A phenylalanine on one strand of the target, a DUF4426 domain-containing protein, offers its aromatic ring to a site built from strands, loops and helical residues. The binder is a nanobody. All structures and outcomes here are computed, and none has been checked by experiment.

Target sequence: MRRFTAFVLGLCLSLPVLAEQVQRFGDLDVHYNVFNSSFLQPNVASAVGLVRSKAQGVINVVPMEKGKPVEAAVTGSAKDLTGKVIPLEFRRVSEEGAIYNLAQFPISQRETLVFTIKVEAKGEPAQTFSFNKEIFPDE

Starting nanobody: EVQLVESGGGLVQPGGSLTLSCAASGFTSSIFQGAWYRQAPGKKRELVAFIQGYLAIYYMDSVKGRFTISRDNAKNSVYLQMNSLRAEDTAVYYCAASDPSSSGPSWGQGTLVTVSS

This is the structural model for those sequences.
């Protein structure tokens, strides 16, 4: 029996479709992404009291159960490579069946941050995950 | 399974307009994230625009003010309105989206846009 060798093509690795990632914990899926706060829609930024600025980043955390948004306590921090900790203060906005948990953090230079996020849905164990993100002041 | 079908490509003169549509099926949630990518011959595929619900919108610099991304939750569709088209906008345009219950994005087959006199 001949096994087909993997193609050298990196199509699915070279061009991520969306800047969003998913962390799975059984039936709980935690969608997250990081972007420049100037990408926020003005009405969203105003509603949660966030500043649209090229010098500010936003982390968005969206807990889902079986494809449906769920309310959850979301806490976390970001850490630079020297170990300096940036606490994240999450604010929730619900809009047309979506539940966004948003926290803002400063961007002063291009750097890599390590985000640690804790999510606790009602009646469920708390789940924690970490990821790295390279941050640019004007993205 | 999510399936994406693009439409609206074609031949148009410089300065013209086109509307690209991307109809999605198989989504299980009201959360919908969409993007348009394009790839010209001999070039890398590049992100043109993305929309994340009512939260955020992004455009690449060369299309700001000319292109508008939008979505219609009732039709489970993503649109790209392209105005003031230029020759450098000639490319195959791809719709991409994530189903909140899946771990990866889905891609459409692409629709060709040609801007030529």
């Amino acid at each position: 029996m001949r096994r087909f060798t993997a193609f050298v093509l990196g199509l699915c690795l070279s061009l991520p479709v969306l800047a969003e990632q998913v962390q799975r914990f059984g039936d709980l899926d935690v969608h997250y992404n990081v972007f420049n706060s100037s990408f926020l829609q003005p009405n969203v930024a105003s509603a949660v009291g966030l500043v649209r600025s090229k010098a500010q980043g936003v982390i968005n955390v969206v807990p889902m159960e079986k494809g449906k948004p769920v309310e959850a306590a979301v806490t976390g921090s970001a850490k630079d490579l020297t170990g300096k900790v940036i606490p994240l203060e999450f604010r929730r906005v619900s809009e047309e069946g979506a539940i966004y948990n948003l926290a803002q953090f400063p961007i002063s230079q291009r750097e890599t941050l390590v985000f640690t996020i804790k999510v606790e849905a009602k009646g469920e164990p708390a789940q924690t995950f970490s990821f790295n993100k390279e941050i640019f002041p004007d993205e | 399974e999510v399936q994406l079908v693009e439409s609206g490509g074609g031949l148009v003169q410089p300065g013209g307009s086109l509307t690209l549509s991307c109809a999605a099926s198989g989504f299980t949630s009201s959360i919908f994230q969409g993007a348009w990518y394009r790839q010209a011959p001999g070039k890398k595929r590049e992100l043109v625009a993305f929309i994340q619900g009512y939260l955020a919108i992004y455009y690449m610099d060369s299309v700001k003010g000319r292109f508008t991304i939008s979505r219609d939750n009732a039709k489970n569709s993503v649109y790209l309105q392209m105005n003031s088209l230029r020759a450098e906008d000639t490319a195959v345009y791809y719709c991409a989206a994530s189903d909140p219950s899946s771990s990866g994005p889905s891609w459409g087959q692409g629709t060709l846009v040609t801007v030529s006199s």

Residues are numbered sequentially along each chain, not by an antibody scheme.

## Variant 1: Q52I

Isoleucine replaces Gln52 in the binder's CDR2, which hydrogen-bonds to target Asn33. The edit is predicted to impair binding and is dropped. No reliable pose emerges, plausibly because a hydrocarbon side chain cannot supply that bond.

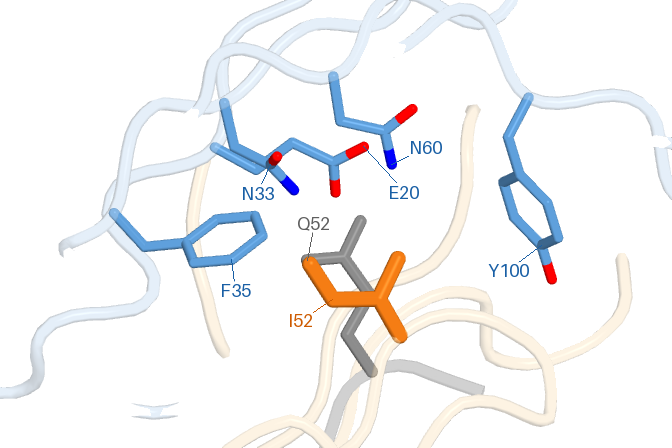
Q52I, with the old side chain in gray, the new one in orange and target residues, including Asn33, Phe35 and Asn60, in blue. The close-ups each come from a single predicted structure, whose polar contacts are dashed; the text follows the consensus of the predictions, so the two can differ.

## Variant 2: A35F/P100S

In CDR1, Ala35 grazes target Leu18. In CDR3, Pro100 rests against target His31 and Met64 and makes a backbone hydrogen bond to His31. Replacing both brings a large predicted loss, and the binder's placement becomes uncertain. Crowding by phenylalanine or a looser CDR3 could be responsible.

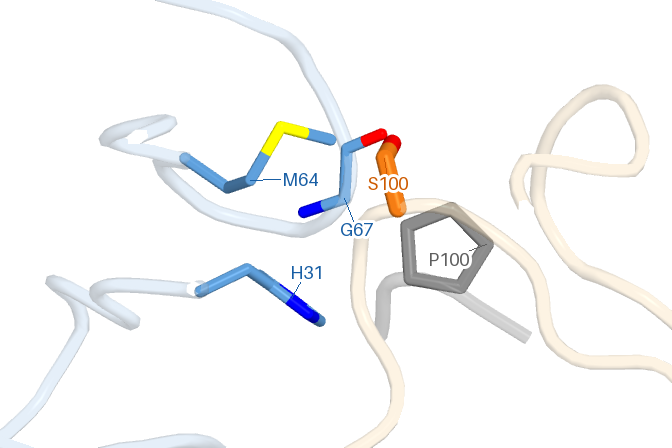
P100S, overlaid on the earlier pose near target His31, Met64 and Gly67.

## Variant 3: T28L/G34Y

Both edits enlarge CDR1 residues: Thr28 only brushes target Gly67, and Gly34 has no lasting target contact. The result is a predicted gain, and the pair is carried forward.

Neither new side chain holds a target contact. The pose shifts, however, so that binder Phe32 meets target Asn33 while binder Ile31 leaves target Met64. An indirect effect on loop shape is plausible, though this variant cannot separate the two edits.

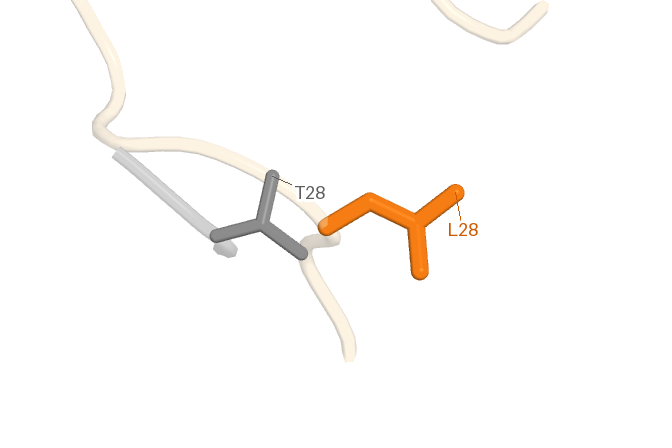
T28L, with the old binder overlaid on the new pose and no target residue near enough to draw.

## Variant 4: I57P/P100Y

Ile57 in CDR2 forms a backbone-to-backbone hydrogen bond with target Phe39 and lies against Gln41, while binder Pro100 now just grazes target Glu20. Together, the replacements are predicted to impair binding.

In a shifted pose, the binder's new Tyr100 reaches target His31, Val62 and Met64, but Pro57 keeps no contact. Proline has no backbone NH to donate and restricts the chain, which may disrupt the pairing with target Phe39.

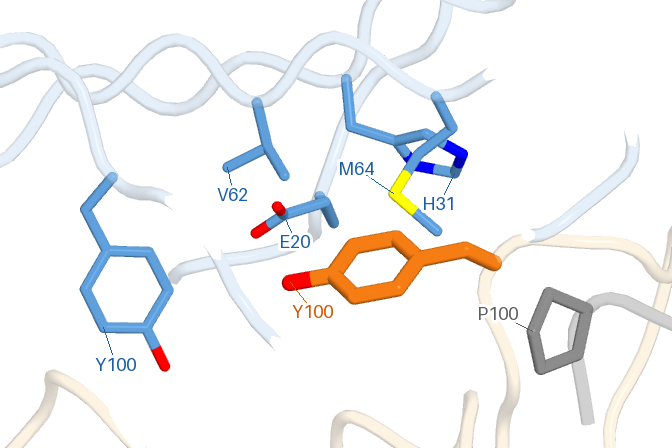
P100Y near target His31, Val62 and Met64, with the old binder overlaid on the new pose.

## Variant 5: P100L

Binder Pro100, in marginal contact with target Glu20, becomes leucine. A large predicted loss follows, with no dependable pose. So faint a contact does not explain the result; the proline ring may instead help hold CDR3 in shape.

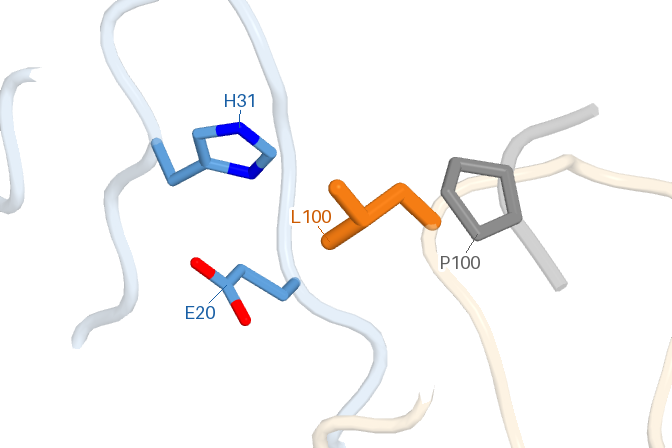
P100L beside target Glu20 and His31.

## Variant 6: L55R/P105D

Leu55 in CDR2 sits among target Phe35, Asn60, Tyr100 and Leu102, its backbone bonded to that of Gln41. Pro105 in CDR3 leans on target Leu18. Putting charged residues at both positions gives a predicted loss.

The binder adopts a different pose in which neither new residue steadily engages the target. Burying charge against largely nonpolar surfaces is costly, so either edit could contribute.

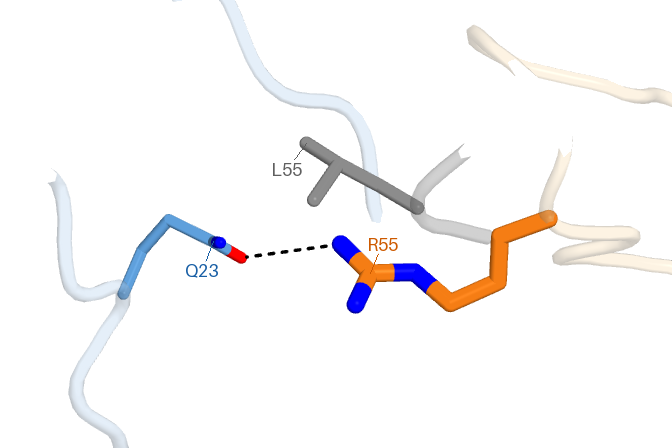
L55R near target Gln23, with the old binder overlaid on the new pose.

## Variant 7: Y58L

Leucine replaces CDR2 Tyr58, which lies against Phe39 in a target helix. This is predicted to impair binding severely, and the complex cannot be modelled with confidence. Hydrophobicity alone seems insufficient here, perhaps because a flat aromatic ring fits the target's ring better than a branched chain does.

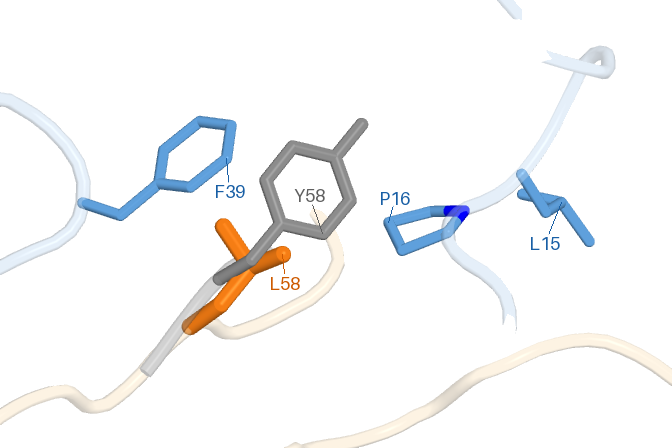
Y58L with target Leu15, Pro16 and Phe39.

## Variant 8: F32N/L55G

Binder Phe32, which covers target Asn33, becomes asparagine, and binder Leu55, in the pocket around target Phe35, becomes glycine. The predicted loss is large. No trustworthy pose remains, and since both edits remove nonpolar surface, lost packing at either position is a likely cause.

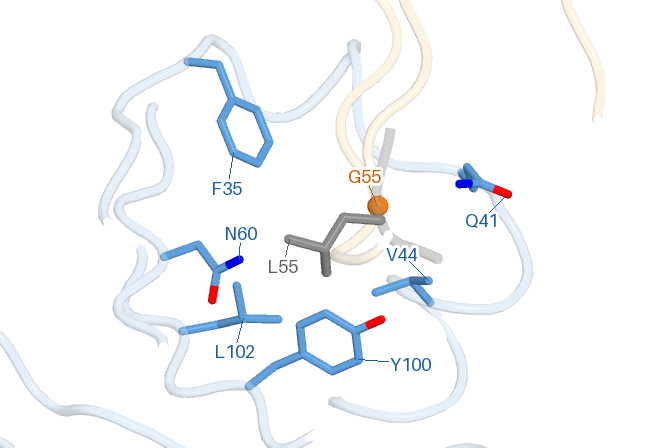
L55G among target Phe35, Asn60, Tyr100 and Leu102.

## Variant 9: Q52I/Y54S

In CDR2, Gln52 bonds to target Asn33, while Tyr54 lies along target Glu95 and Glu96 and has backbone hydrogen bonds with Gln41 and Tyr100. The double edit is predicted to impair binding greatly, leaving the pose unresolved. Serine probably cannot cover the surface that tyrosine does, which may add to the cost of Q52I.

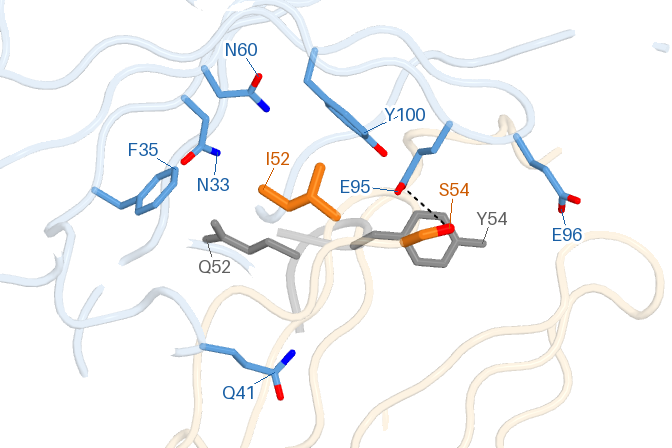
Q52I/Y54S with target Asn33, Gln41, Glu95, Glu96 and Tyr100.

## Variant 10: L28T/S103G

Binder Leu28 returns to threonine, and Ser103 in CDR3 becomes glycine; neither old residue has a persistent target contact. Binding is predicted to improve, making this the best design so far, with G34Y retained.

The pose shifts, binder Pro100 settles against target Glu20, and binder Gly103 skims target Ala6. Glycine may let CDR3 bend more favorably, but its effect is not isolated from that of L28T.

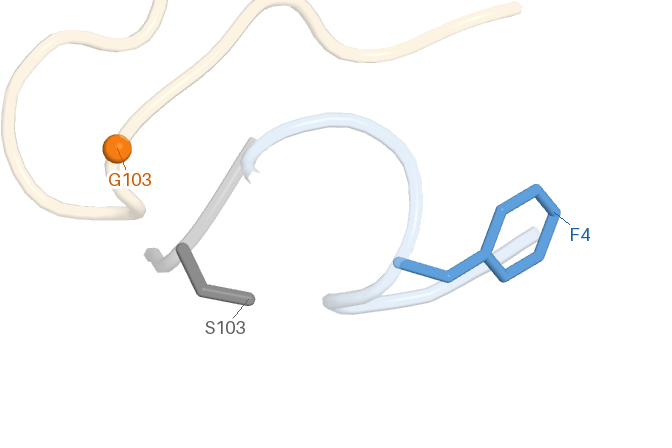
S103G near target Phe4.

## Variant 11: P100L

Leucine again replaces binder Pro100, which now rests on target Glu20. The outcome is a predicted loss.

Leu100 contacts target His31 and Met64 and makes a backbone hydrogen bond to His31. As the pose moves, though, binder Phe32 trades target Asn33 for Tyr100, and binder Tyr54 loses target Glu96 and Tyr100 while gaining a bond to Glu95. The new local contacts apparently do not repay the rearrangement elsewhere.

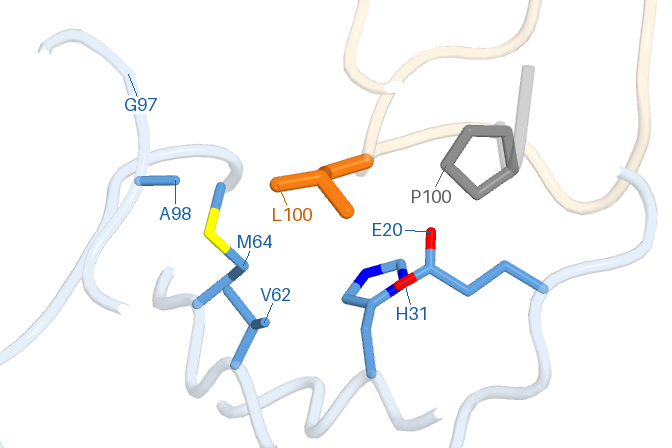
P100L near target Glu20, His31 and Met64, with the old binder overlaid on the new pose.

## Variant 12: L55V

Binder Leu55, surrounded by target Phe35, Leu40, Asn60, Tyr100 and Leu102, is shortened to valine. This one edit produces a large predicted loss.

In a shifted pose, Val55 keeps the backbone bond to target Gln41 but packs only against Tyr100. Valine branches closer to the backbone and probably lacks the reach to fill the pocket.

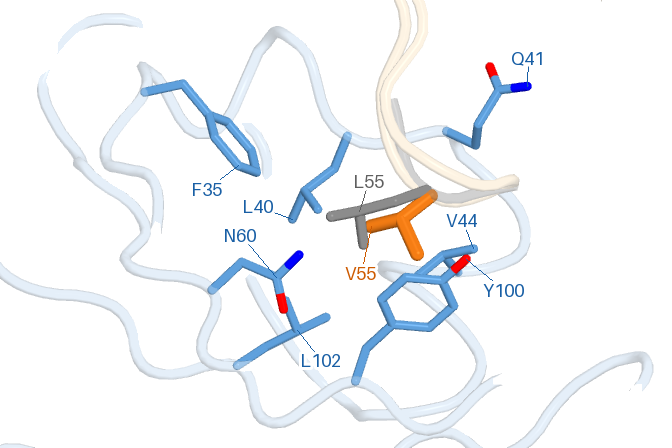
L55V among target Phe35, Leu40, Asn60, Tyr100 and Leu102.

## Variant 13: Q52I/P100L

These edits replace binder Gln52, the hydrogen-bond partner of target Asn33, and binder Pro100, which touches target Glu20. They are predicted to impair binding sharply. No credible pose is available to interpret, but each edit is also unfavorable alone, so their costs may accumulate.

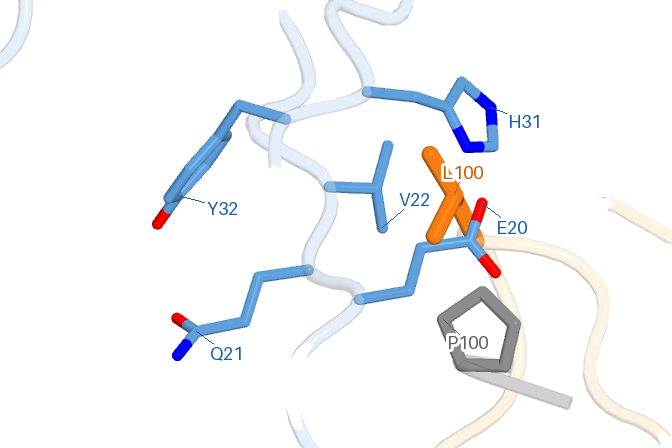
P100L, overlaid on the earlier pose near target Glu20, Gln21, Val22 and His31.

## Variant 14: S101Y

Ser101 in CDR3, which scarcely reaches target Arg24, becomes tyrosine. The edit yields a predicted gain and is kept.

Tyr101 lies across target Val22, Arg24, Asp29 and His31 and hydrogen-bonds to the last two, while binder Pro100 adds contact with target Gln21. Tyrosine likely suits this mixed strand surface because it combines a broad ring for packing with a hydroxyl for polar partners.

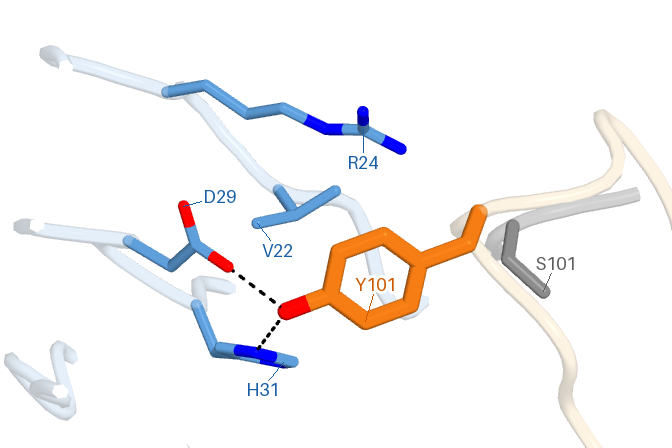
S101Y with target Val22, Arg24, Asp29 and His31.

## Variant 15: L55V/A56D

Valine replaces the binder's pocket-filling Leu55, and aspartate replaces its neighbor Ala56, which touches target Phe35 and Phe39. The pair causes a large predicted loss, with no convincing pose. Beyond the shortfall of valine, a carboxylate beside two phenylalanines would probably be poorly solvated.

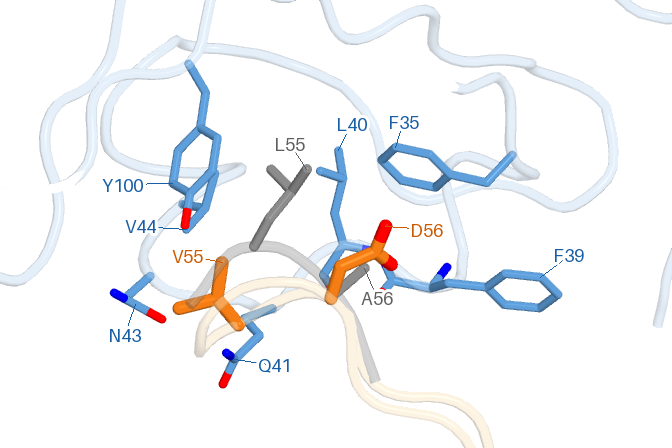
L55V/A56D, overlaid on the earlier pose near target Phe35, Phe39 and Leu40.

## Variant 16: L55N/Y101S

Binder Leu55, in the pocket at target Phe35, becomes asparagine, and binder Tyr101, bonded to target Asp29 and His31, reverts to serine. This combination is predicted to impair binding heavily, and the pose is uncertain. The reversion undoes a favorable edit, and a polar amide is likely a poor match for the mostly hydrophobic pocket.

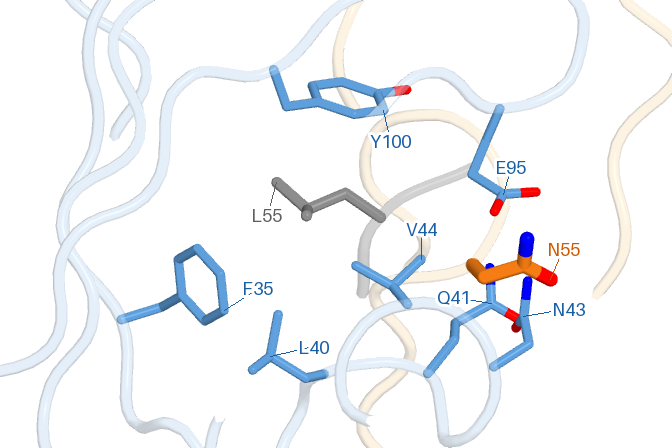
L55N, overlaid on the earlier pose near target Phe35, Leu40 and Tyr100.

## What the target wants from a binder

The best design overall is variant 14, which differs from the start by G34Y/S101Y/S103G and shows a large predicted gain over it.

Final nanobody: EVQLVESGGGLVQPGGSLTLSCAASGFTSSIFQYAWYRQAPGKKRELVAFIQGYLAIYYMDSVKGRFTISRDNAKNSVYLQMNSLRAEDTAVYYCAASDPYSGGPSWGQGTLVTVSS

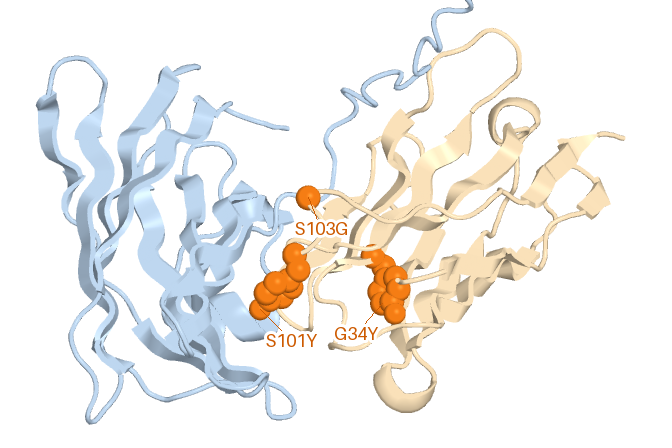
The final complex, with the target in pale blue, the binder in pale orange and side chains that differ from the start as orange spheres.

The predictions favor an interface anchored by CDR2. Binder position 55 calls for leucine's reach and hydrophobicity in the pocket at target Phe35. Around it, they favor a hydrogen-bonding Gln52 for target Asn33 and an aromatic Tyr58 for target Phe39. Binder Phe32, Tyr54, the small Ala56, the backbone-paired Ile57 and Pro105 also appear worth keeping, although each is edited only in combination.

In CDR3, the models prefer proline at 100 and tyrosine at 101, whose ring and hydroxyl suit the surface around target Asp29 and His31. Binder Tyr34 and Gly103 accompany predicted gains, possibly through loop shape.

The edits to avoid are those that shorten Leu55, put polar or charged groups against the target's hydrophobic patches, strip the amide from Gln52 or the ring from Tyr58, or replace Pro100, even when the replacement makes more contacts of its own.